# Design review: a minibinder against a Bacteroidales peptidase M15A C-terminal domain-containing protein

The target is a peptidase M15A C-terminal domain-containing protein from Bacteroidales.

Target sequence: MKHFTIDEFTRSATARALHIDNTPPTRALVALELLAARVLDPLREWWGRPLRITSGYRSEALNRAVGGVASSQHLRGEAADLTAGSRADNARLFRYVAEELPFDQLIAEQTDACGPAWLHVSYRAGRLRRQVMER

Starting binder sequence: MSPYEILFEELLKLADKLKKELEKAVEEQKKKHGKPYSWEQVKPAILIIVKVLMAARAVDEAYKEYKANQ

A model of the two together, with the target as the first chain:
């Protein structure tokens, strides 16, 4: 990963507040490196401005604490939630990922007429469904 | 099943095996020396495993191109 640090994918206000250890295991580190190298670094290079990772790897305890589903790709380090800081910019990011980058899942989260509040993107080398959703 | 599908699955299996071996080595380091490897110490091994997974992606992409030309 060129434009991101492992800390950006693991830091969590919820984990800090609840004293949850969110240290990624080796398998999650491999998945995070792939996600960054194949999706997030190219996206960041195209965007030309910082992107904020709002959620990356989640331990089982953290995933339960934030109400995540048991099948979440965050549990495996395969997914990240991110924002450029505005709905309009997030809509531009969404379109670029959908058209130009590899992914397993791409979700426009909390979308309204101005665009998504944030994006969820995932990468799994064994399964790239290119599933696109709005929520 | 096609040779592409066989090779794809074998590369994924190899990546899984390498992840398990690296996890074991990290745990042995922690047990023997009282602290885990740093990210900088494990990063080269992580990148090798990533390369194996990228080879799996290349095989899958080649298979799709082969099928499109049939």

Every structure and binding outcome described here is predicted, and none is measured.

## Step 1: p.Leu22Tyr

Introducing p.Leu22Tyr into the starting binder sharply decreases its predicted affinity. Leu22, on the binder's first helix, rests against target Thr26, and with tyrosine there the binder has no reliable placement. A large, rigid ring may not fit this spot. The starting design remains the template, meaning the best design so far, on which each mutation is made.

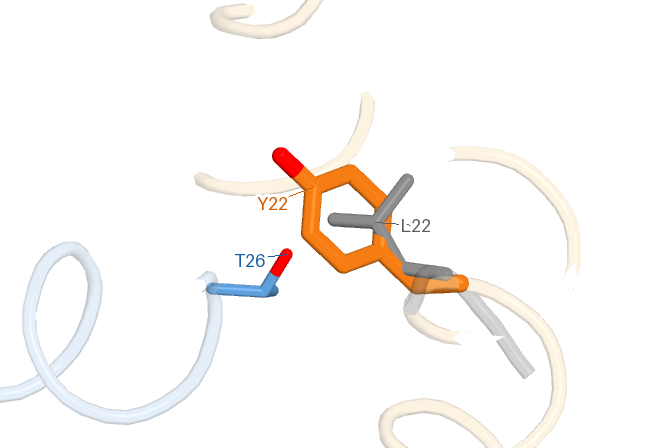
Binder p.Leu22Tyr, laid onto the template's pose beside target Thr26, with the old side chain gray, the new one orange and the target residue blue. Dashes in these pictures mark polar contacts in a single prediction; the discussion ignores those that don't recur across predictions.

## Step 2: p.Phe8Tyr

With p.Phe8Tyr in place, the binder is expected to bind far worse than the template. Phe8, on the first helix, lies against Gly126 in a target loop, whereas tyrosine only grazes Ala125 and Gly126. The added hydroxyl may keep the ring from settling against the loop backbone. Phe8 stays.

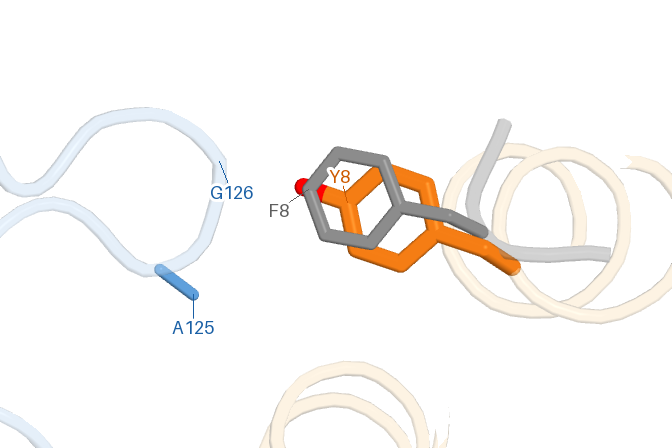
Binder p.Phe8Tyr with target Ala125 and Gly126.

## Step 3: p.Arg57Met

Under p.Arg57Met, the computed affinity hardly moves. Arg57, on the second helix, hydrogen-bonds to the backbone of target Ala125 and leans on Ala125 and Leu128. Methionine merely brushes target Tyr123, while binder Phe8 and Leu12 lose target Gly126 and binder Leu53 loses Ala125. The contacts do not explain why these losses cost so little. The template keeps Arg57.

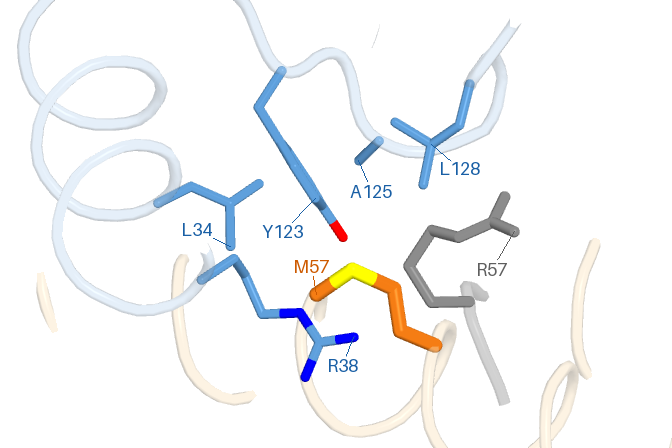
Binder p.Arg57Met with target Leu34, Arg38, Tyr123, Ala125 and Leu128.

## Step 4: p.Leu12Phe

Following p.Leu12Phe, the target is predicted to be bound worse than by the template. Leu12, on the first helix, touches target Gly126, and phenylalanine reaches Ala125 as well. However, binder Phe8 loses Gly126 and binder Met54 loses target Leu34, suggesting that the ring makes room for itself at their expense. Leu12 is retained.

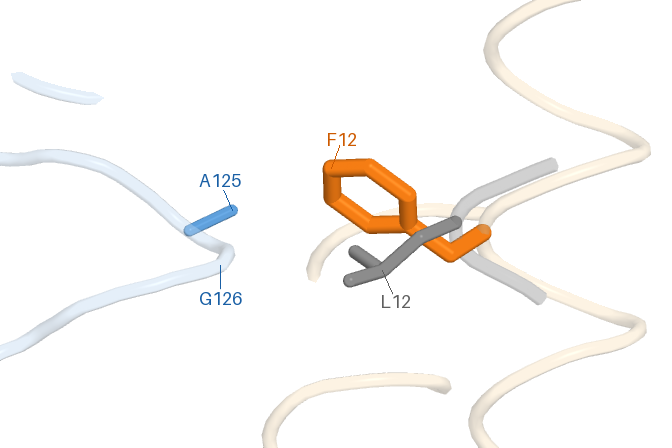
Binder p.Leu12Phe with target Ala125 and Gly126.

## Step 5: p.Leu22His

Owing to p.Leu22His, the modelled complex weakens greatly. Leucine's contact with target Thr26 disappears, and histidine finds no lasting partner. Together with the tyrosine result, this suggests that position 22 accommodates aromatic rings poorly. The mutation is dropped.

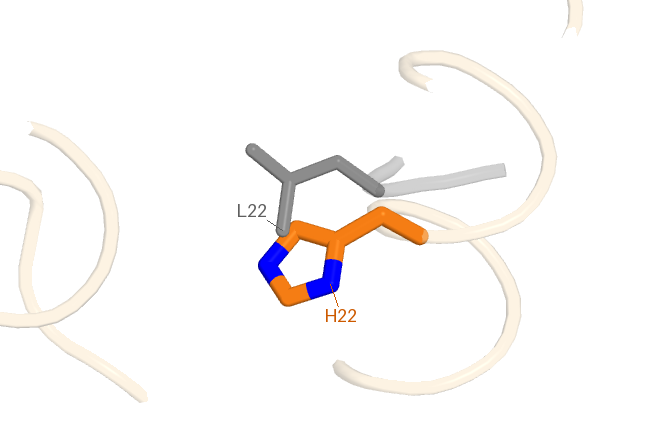
Binder p.Leu22His, with the template binder laid onto the variant's pose.

## Step 6: p.Ile46Thr

Introducing p.Ile46Thr greatly decreases the binder's expected affinity. Ile46, on the second helix, sits against Leu29 and Val30 of a target helix, but the threonine variant cannot be placed with confidence. Threonine keeps the branched shape while bringing a hydroxyl to a nonpolar patch, where shedding its water is probably costly. Ile46 stays.

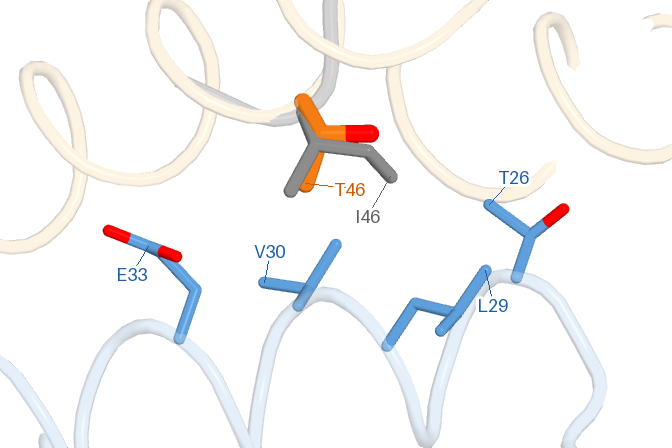
Binder p.Ile46Thr, laid onto the template's pose, with target Thr26, Leu29, Val30 and Glu33.

## Step 7: p.Arg57Lys

With p.Arg57Lys in place, the binder is predicted to bind far worse. Arginine's contacts with target Ala125 and Leu128 give way to an uncertain binding arrangement. Positive charge alone is evidently not enough. Since neutral methionine is tolerated, lysine's compact charge may itself be unfavorable near target Arg38. The template is unchanged.

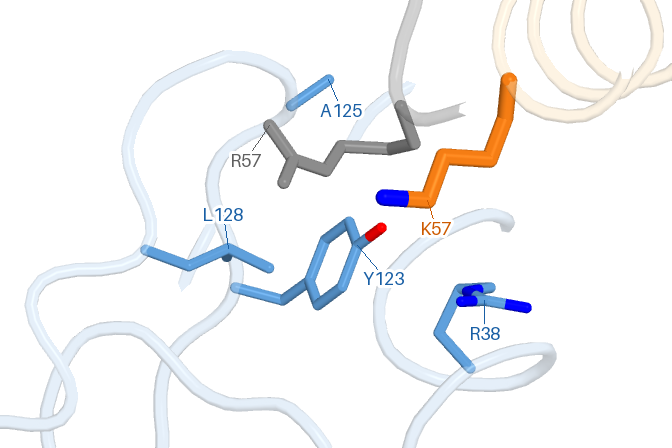
Binder p.Arg57Lys with target Arg38, Tyr123, Ala125 and Leu128.

## Step 8: p.Leu12Gln

Under p.Leu12Gln, the predicted affinity moves steeply downward. Leucine meets target Gly126, while the glutamine variant yields no dependable complex. A polar amide may be a poor substitute for leucine's hydrocarbon, either against the loop or within the binder. Leu12 remains.

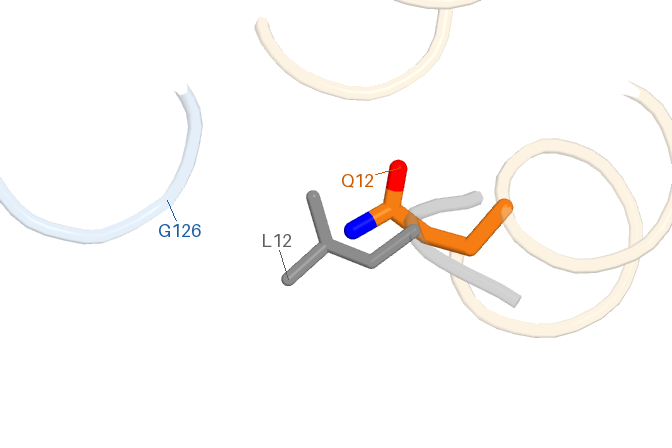
Binder p.Leu12Gln with target Gly126.

## Step 9: p.Leu12Asp

Following p.Leu12Asp, binding is expected to be far weaker than the template's. Again the binder's placement is too uncertain to show what replaces the contact with target Gly126. Aspartate is short, charged and a poor helix former, and the result supports a preference for an aliphatic side chain here. The mutation is set aside.

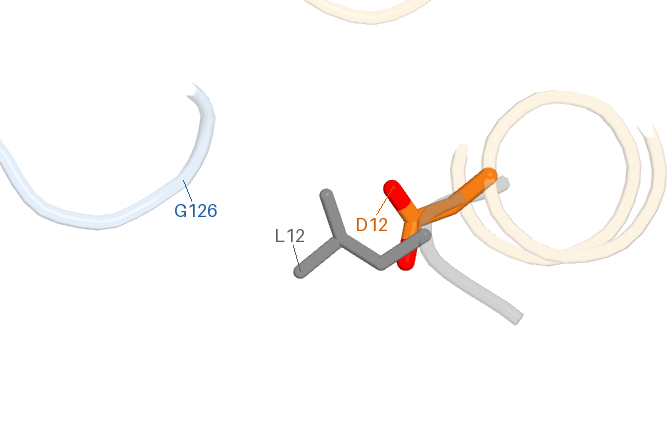
Binder p.Leu12Asp with target Gly126.

## Step 10: p.Phe8Leu

Owing to p.Phe8Leu, the complex is predicted to weaken severely. Phenylalanine covers target Gly126, and with leucine no convincing pose emerges. Glycine leaves its backbone open to a flat ring, so shape may matter here as well as hydrophobicity. The template keeps Phe8.

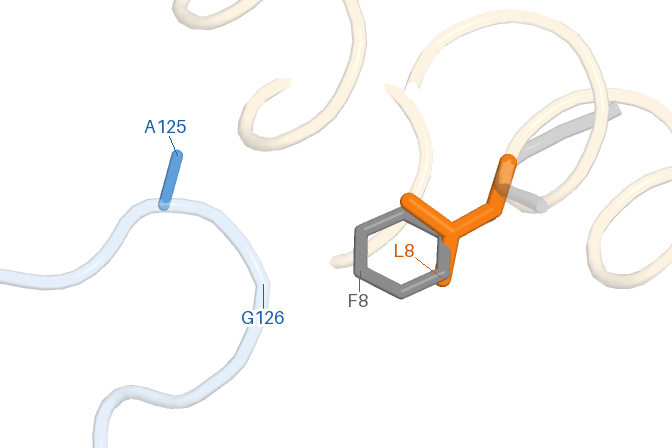
Binder p.Phe8Leu, laid onto the template's pose, with target Ala125 and Gly126.

## Step 11: p.Ile49Trp

Introducing p.Ile49Trp sharply lowers the computed affinity. Ile49, on the second helix, meets target Val30, and the tryptophan variant has no well-defined position on the target. The indole is probably too bulky for the space between the helices. Ile49 stays.

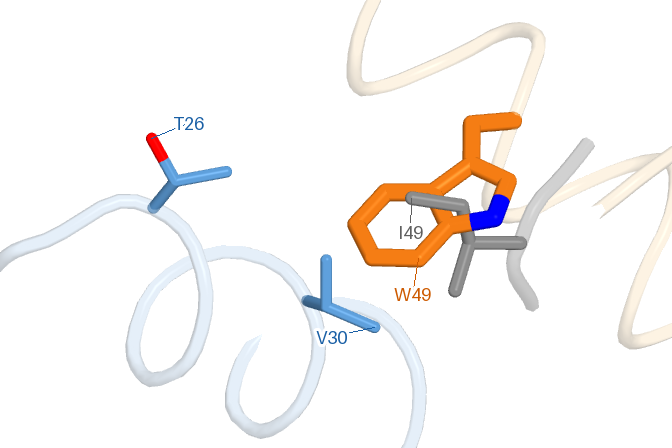
Binder p.Ile49Trp with target Thr26 and Val30.

## Step 12: p.Glu23Tyr

With p.Glu23Tyr in place, the binder is expected to bind much worse. Glu23, on the first helix, forms a salt bridge with target Arg27 that neutral tyrosine cannot make. The variant's pose is unreliable, so either lost charge or added bulk could be responsible. Glu23 is retained.

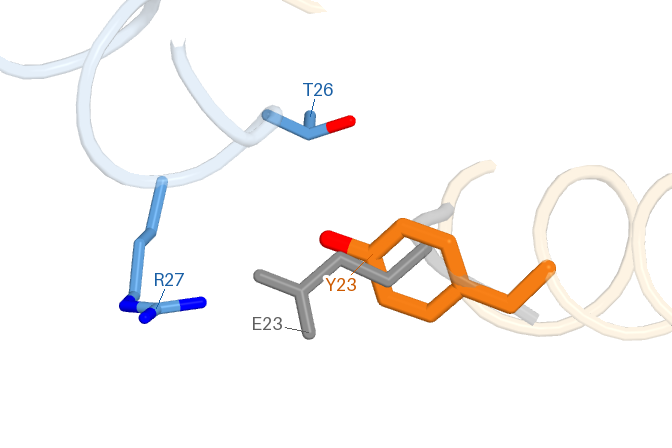
Binder p.Glu23Tyr with target Thr26 and Arg27.

## Step 13: p.Met54Arg

Under p.Met54Arg, the modelled affinity falls a long way. Met54, on the second helix, lies against target Leu34 and Arg38, and with arginine the binder's placement becomes doubtful. A positive charge is likely unwelcome between a nonpolar leucine and another arginine. The template keeps Met54.

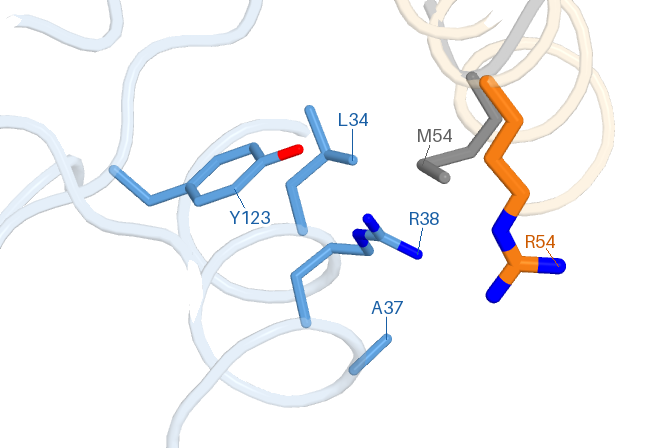
Binder p.Met54Arg, laid onto the template's pose, with target Leu34, Ala37, Arg38 and Tyr123.

## Step 14: p.Arg57Asp

Following p.Arg57Asp, the target is predicted to be bound better than by the template. Aspartate gives up arginine's hydrogen bond to the target Ala125 backbone and its contact with Leu128. It still touches Ala125, and it gains hydrogen bonds to target Tyr123 and the Gly126 backbone.

The loop appears to suit a short hydrogen-bond acceptor, a role that arginine, lysine and methionine cannot fill well. Negative charge near target Arg38 may also help. This variant becomes the template.

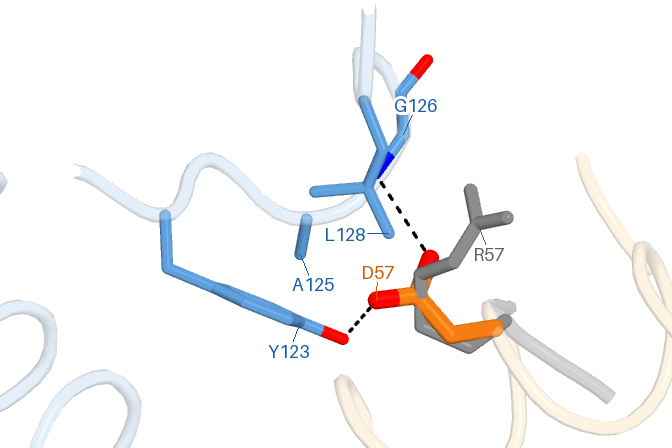
Binder p.Arg57Asp with target Tyr123, Ala125, Gly126 and Leu128.

## Step 15: p.Leu22Asn

With p.Leu22Asn, the modelled complex stays about as strong as the new template. Asparagine keeps leucine's contact with target Thr26 and adds a hydrogen bond to it. Binder Lys19 also reaches Thr26, while binder Glu23 meets target Pro25 and hydrogen-bonds to the Thr26 backbone. In exchange, Glu23 loses its salt bridge to target Arg27, and binder Leu12 loses target Gly126.

The gains and losses seem to cancel. A compact polar residue is tolerated here, although the two rings were tried before Asp57 was present. Leu22 is retained.

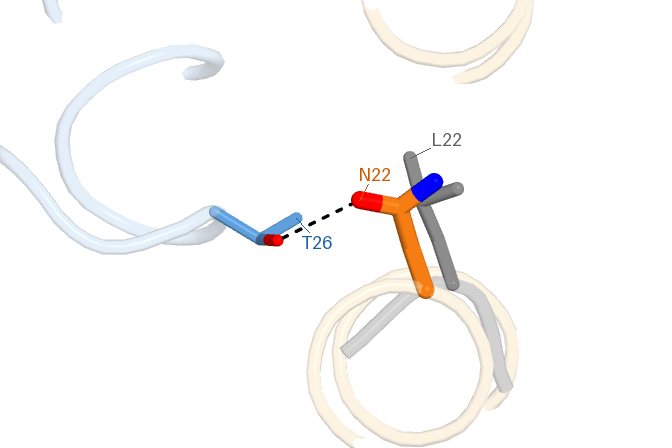
Binder p.Leu22Asn with target Thr26.

## Step 16: p.Ile49Leu

Introducing p.Ile49Leu greatly decreases the predicted affinity. Leucine still touches target Val30, but binder Lys19 loses target Arg27 and binder Val50 loses Val30. Moving the side chain's branch point may disturb how the neighboring residues sit. With tryptophan also disfavored, this position seems to select for isoleucine's particular shape, and Ile49 stays.

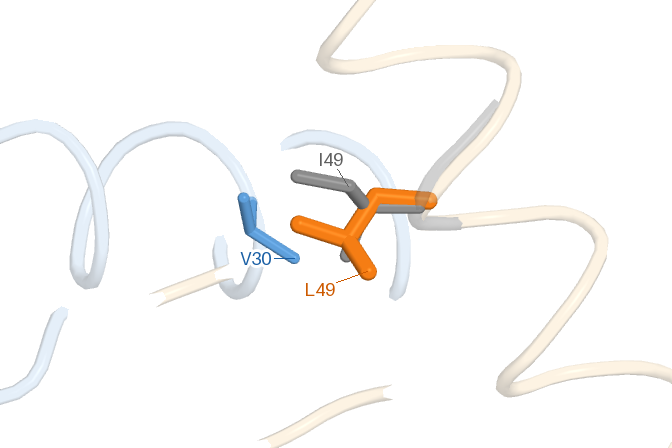
Binder p.Ile49Leu with target Val30.

## Step 17: p.Lys19Ile

With p.Lys19Ile in place, the binder is expected to bind better. At this first-helix position, both lysine and isoleucine contact target Arg27 and Val30. Isoleucine plausibly gives Val30 a better nonpolar partner while removing a positive charge beside Arg27. The gain comes even though binder Glu23 loses its salt bridge to Arg27. Ile19 joins Asp57 in the template.

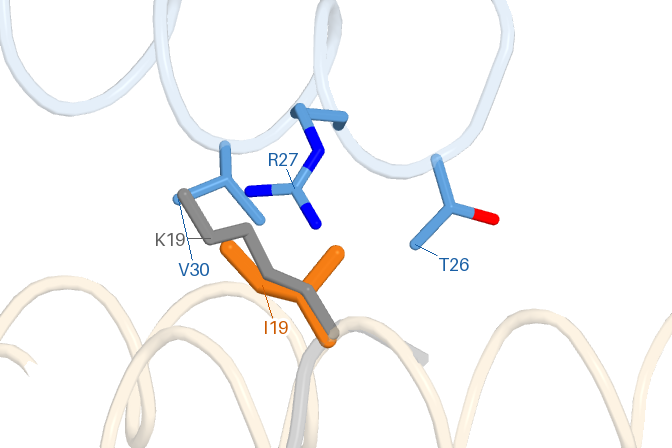
Binder p.Lys19Ile with target Thr26, Arg27 and Val30.

## Step 18: p.Ile46Val

Under p.Ile46Val, the computed affinity stays roughly level. In the current template, Ile46 contacts target Leu29, Val30 and Glu33, and valine gives up only Leu29. Valine is close to threonine in size, which points to polarity as threonine's problem, though the templates differ. Ile46 is kept.

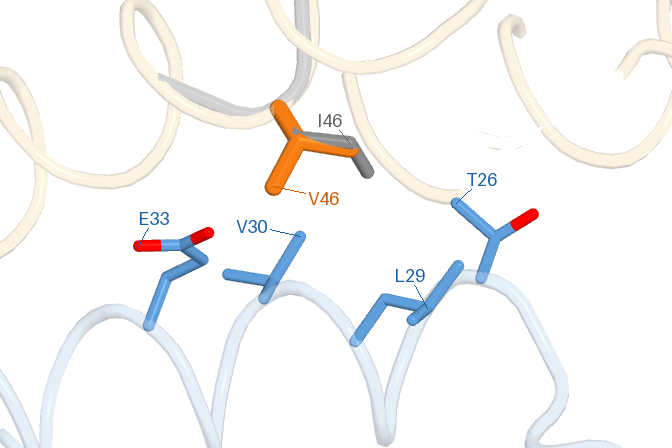
Binder p.Ile46Val with target Thr26, Leu29, Val30 and Glu33.

## Step 19: p.Trp39Tyr

Owing to p.Trp39Tyr, the predicted complex strengthens. Trp39, on the second helix, rests against target Ile6, Leu29 and Glu33. Tyrosine preserves those contacts and adds a hydrogen bond to Glu33, the likely source of the gain. The mutation is carried forward.

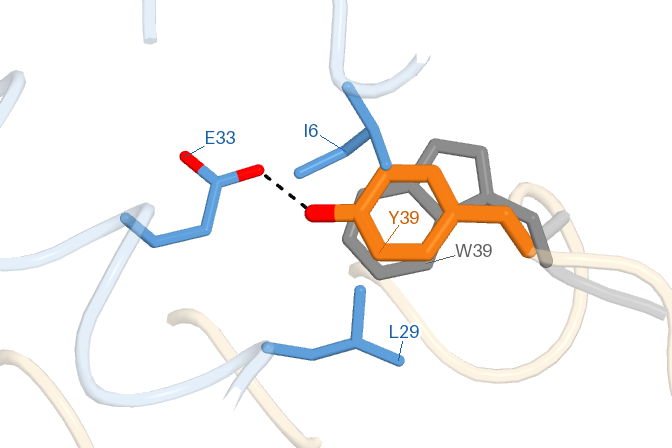
Binder p.Trp39Tyr with target Ile6, Leu29 and Glu33.

## The design with p.Lys19Ile, p.Trp39Tyr and p.Arg57Asp

The best design of the series carries these three mutations. It is predicted to bind far better than the starting binder, and its interface is modelled with confidence.

Final binder sequence: MSPYEILFEELLKLADKLIKELEKAVEEQKKKHGKPYSYEQVKPAILIIVKVLMAADAVDEAYKEYKANQ

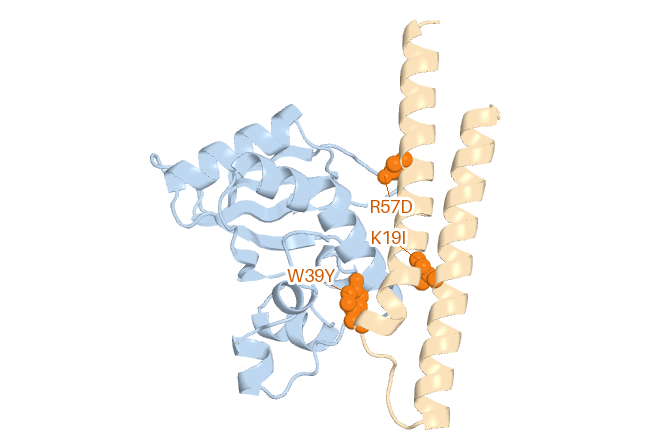
The whole final complex, with the target pale blue, the binder pale orange, and binder Ile19, Tyr39 and Asp57 as orange spheres.

## What this target wants from a binder

The predictions favor a closely fitted, mostly nonpolar face against the target helix running from Thr26 to Arg38. Binder Ile19, Ile46, Ile49 and Val50 gather around target Val30, while binder Leu47, Leu53 and Met54 meet target Glu33, Leu34 and Arg38, respectively. Position 19 does better with isoleucine than lysine, and position 49 strongly favors isoleucine over leucine or tryptophan. There is more latitude at 46, which accepts valine, and at 22, which accepts asparagine.

Polar groups are favored where they have a specific partner. Binder Tyr39 combines aromatic contact with a hydrogen bond to target Glu33, and binder Asp57 engages target Tyr123 and the Gly126 backbone. Beside that loop, the binder does best with phenylalanine at 8 and leucine at 12, although Leu12 is not a direct contact in the final complex. Binder Asp16 and Glu61 form salt bridges with target Arg27 and Arg38, respectively, but their contributions are untested.

The predictions argue against tyrosine or histidine at binder position 22, tyrosine at 23, tyrosine or leucine at 8, polar or aromatic residues at 12, and threonine at 46. They also disfavor arginine at 54 and lysine at 57, both close to the target's Arg38.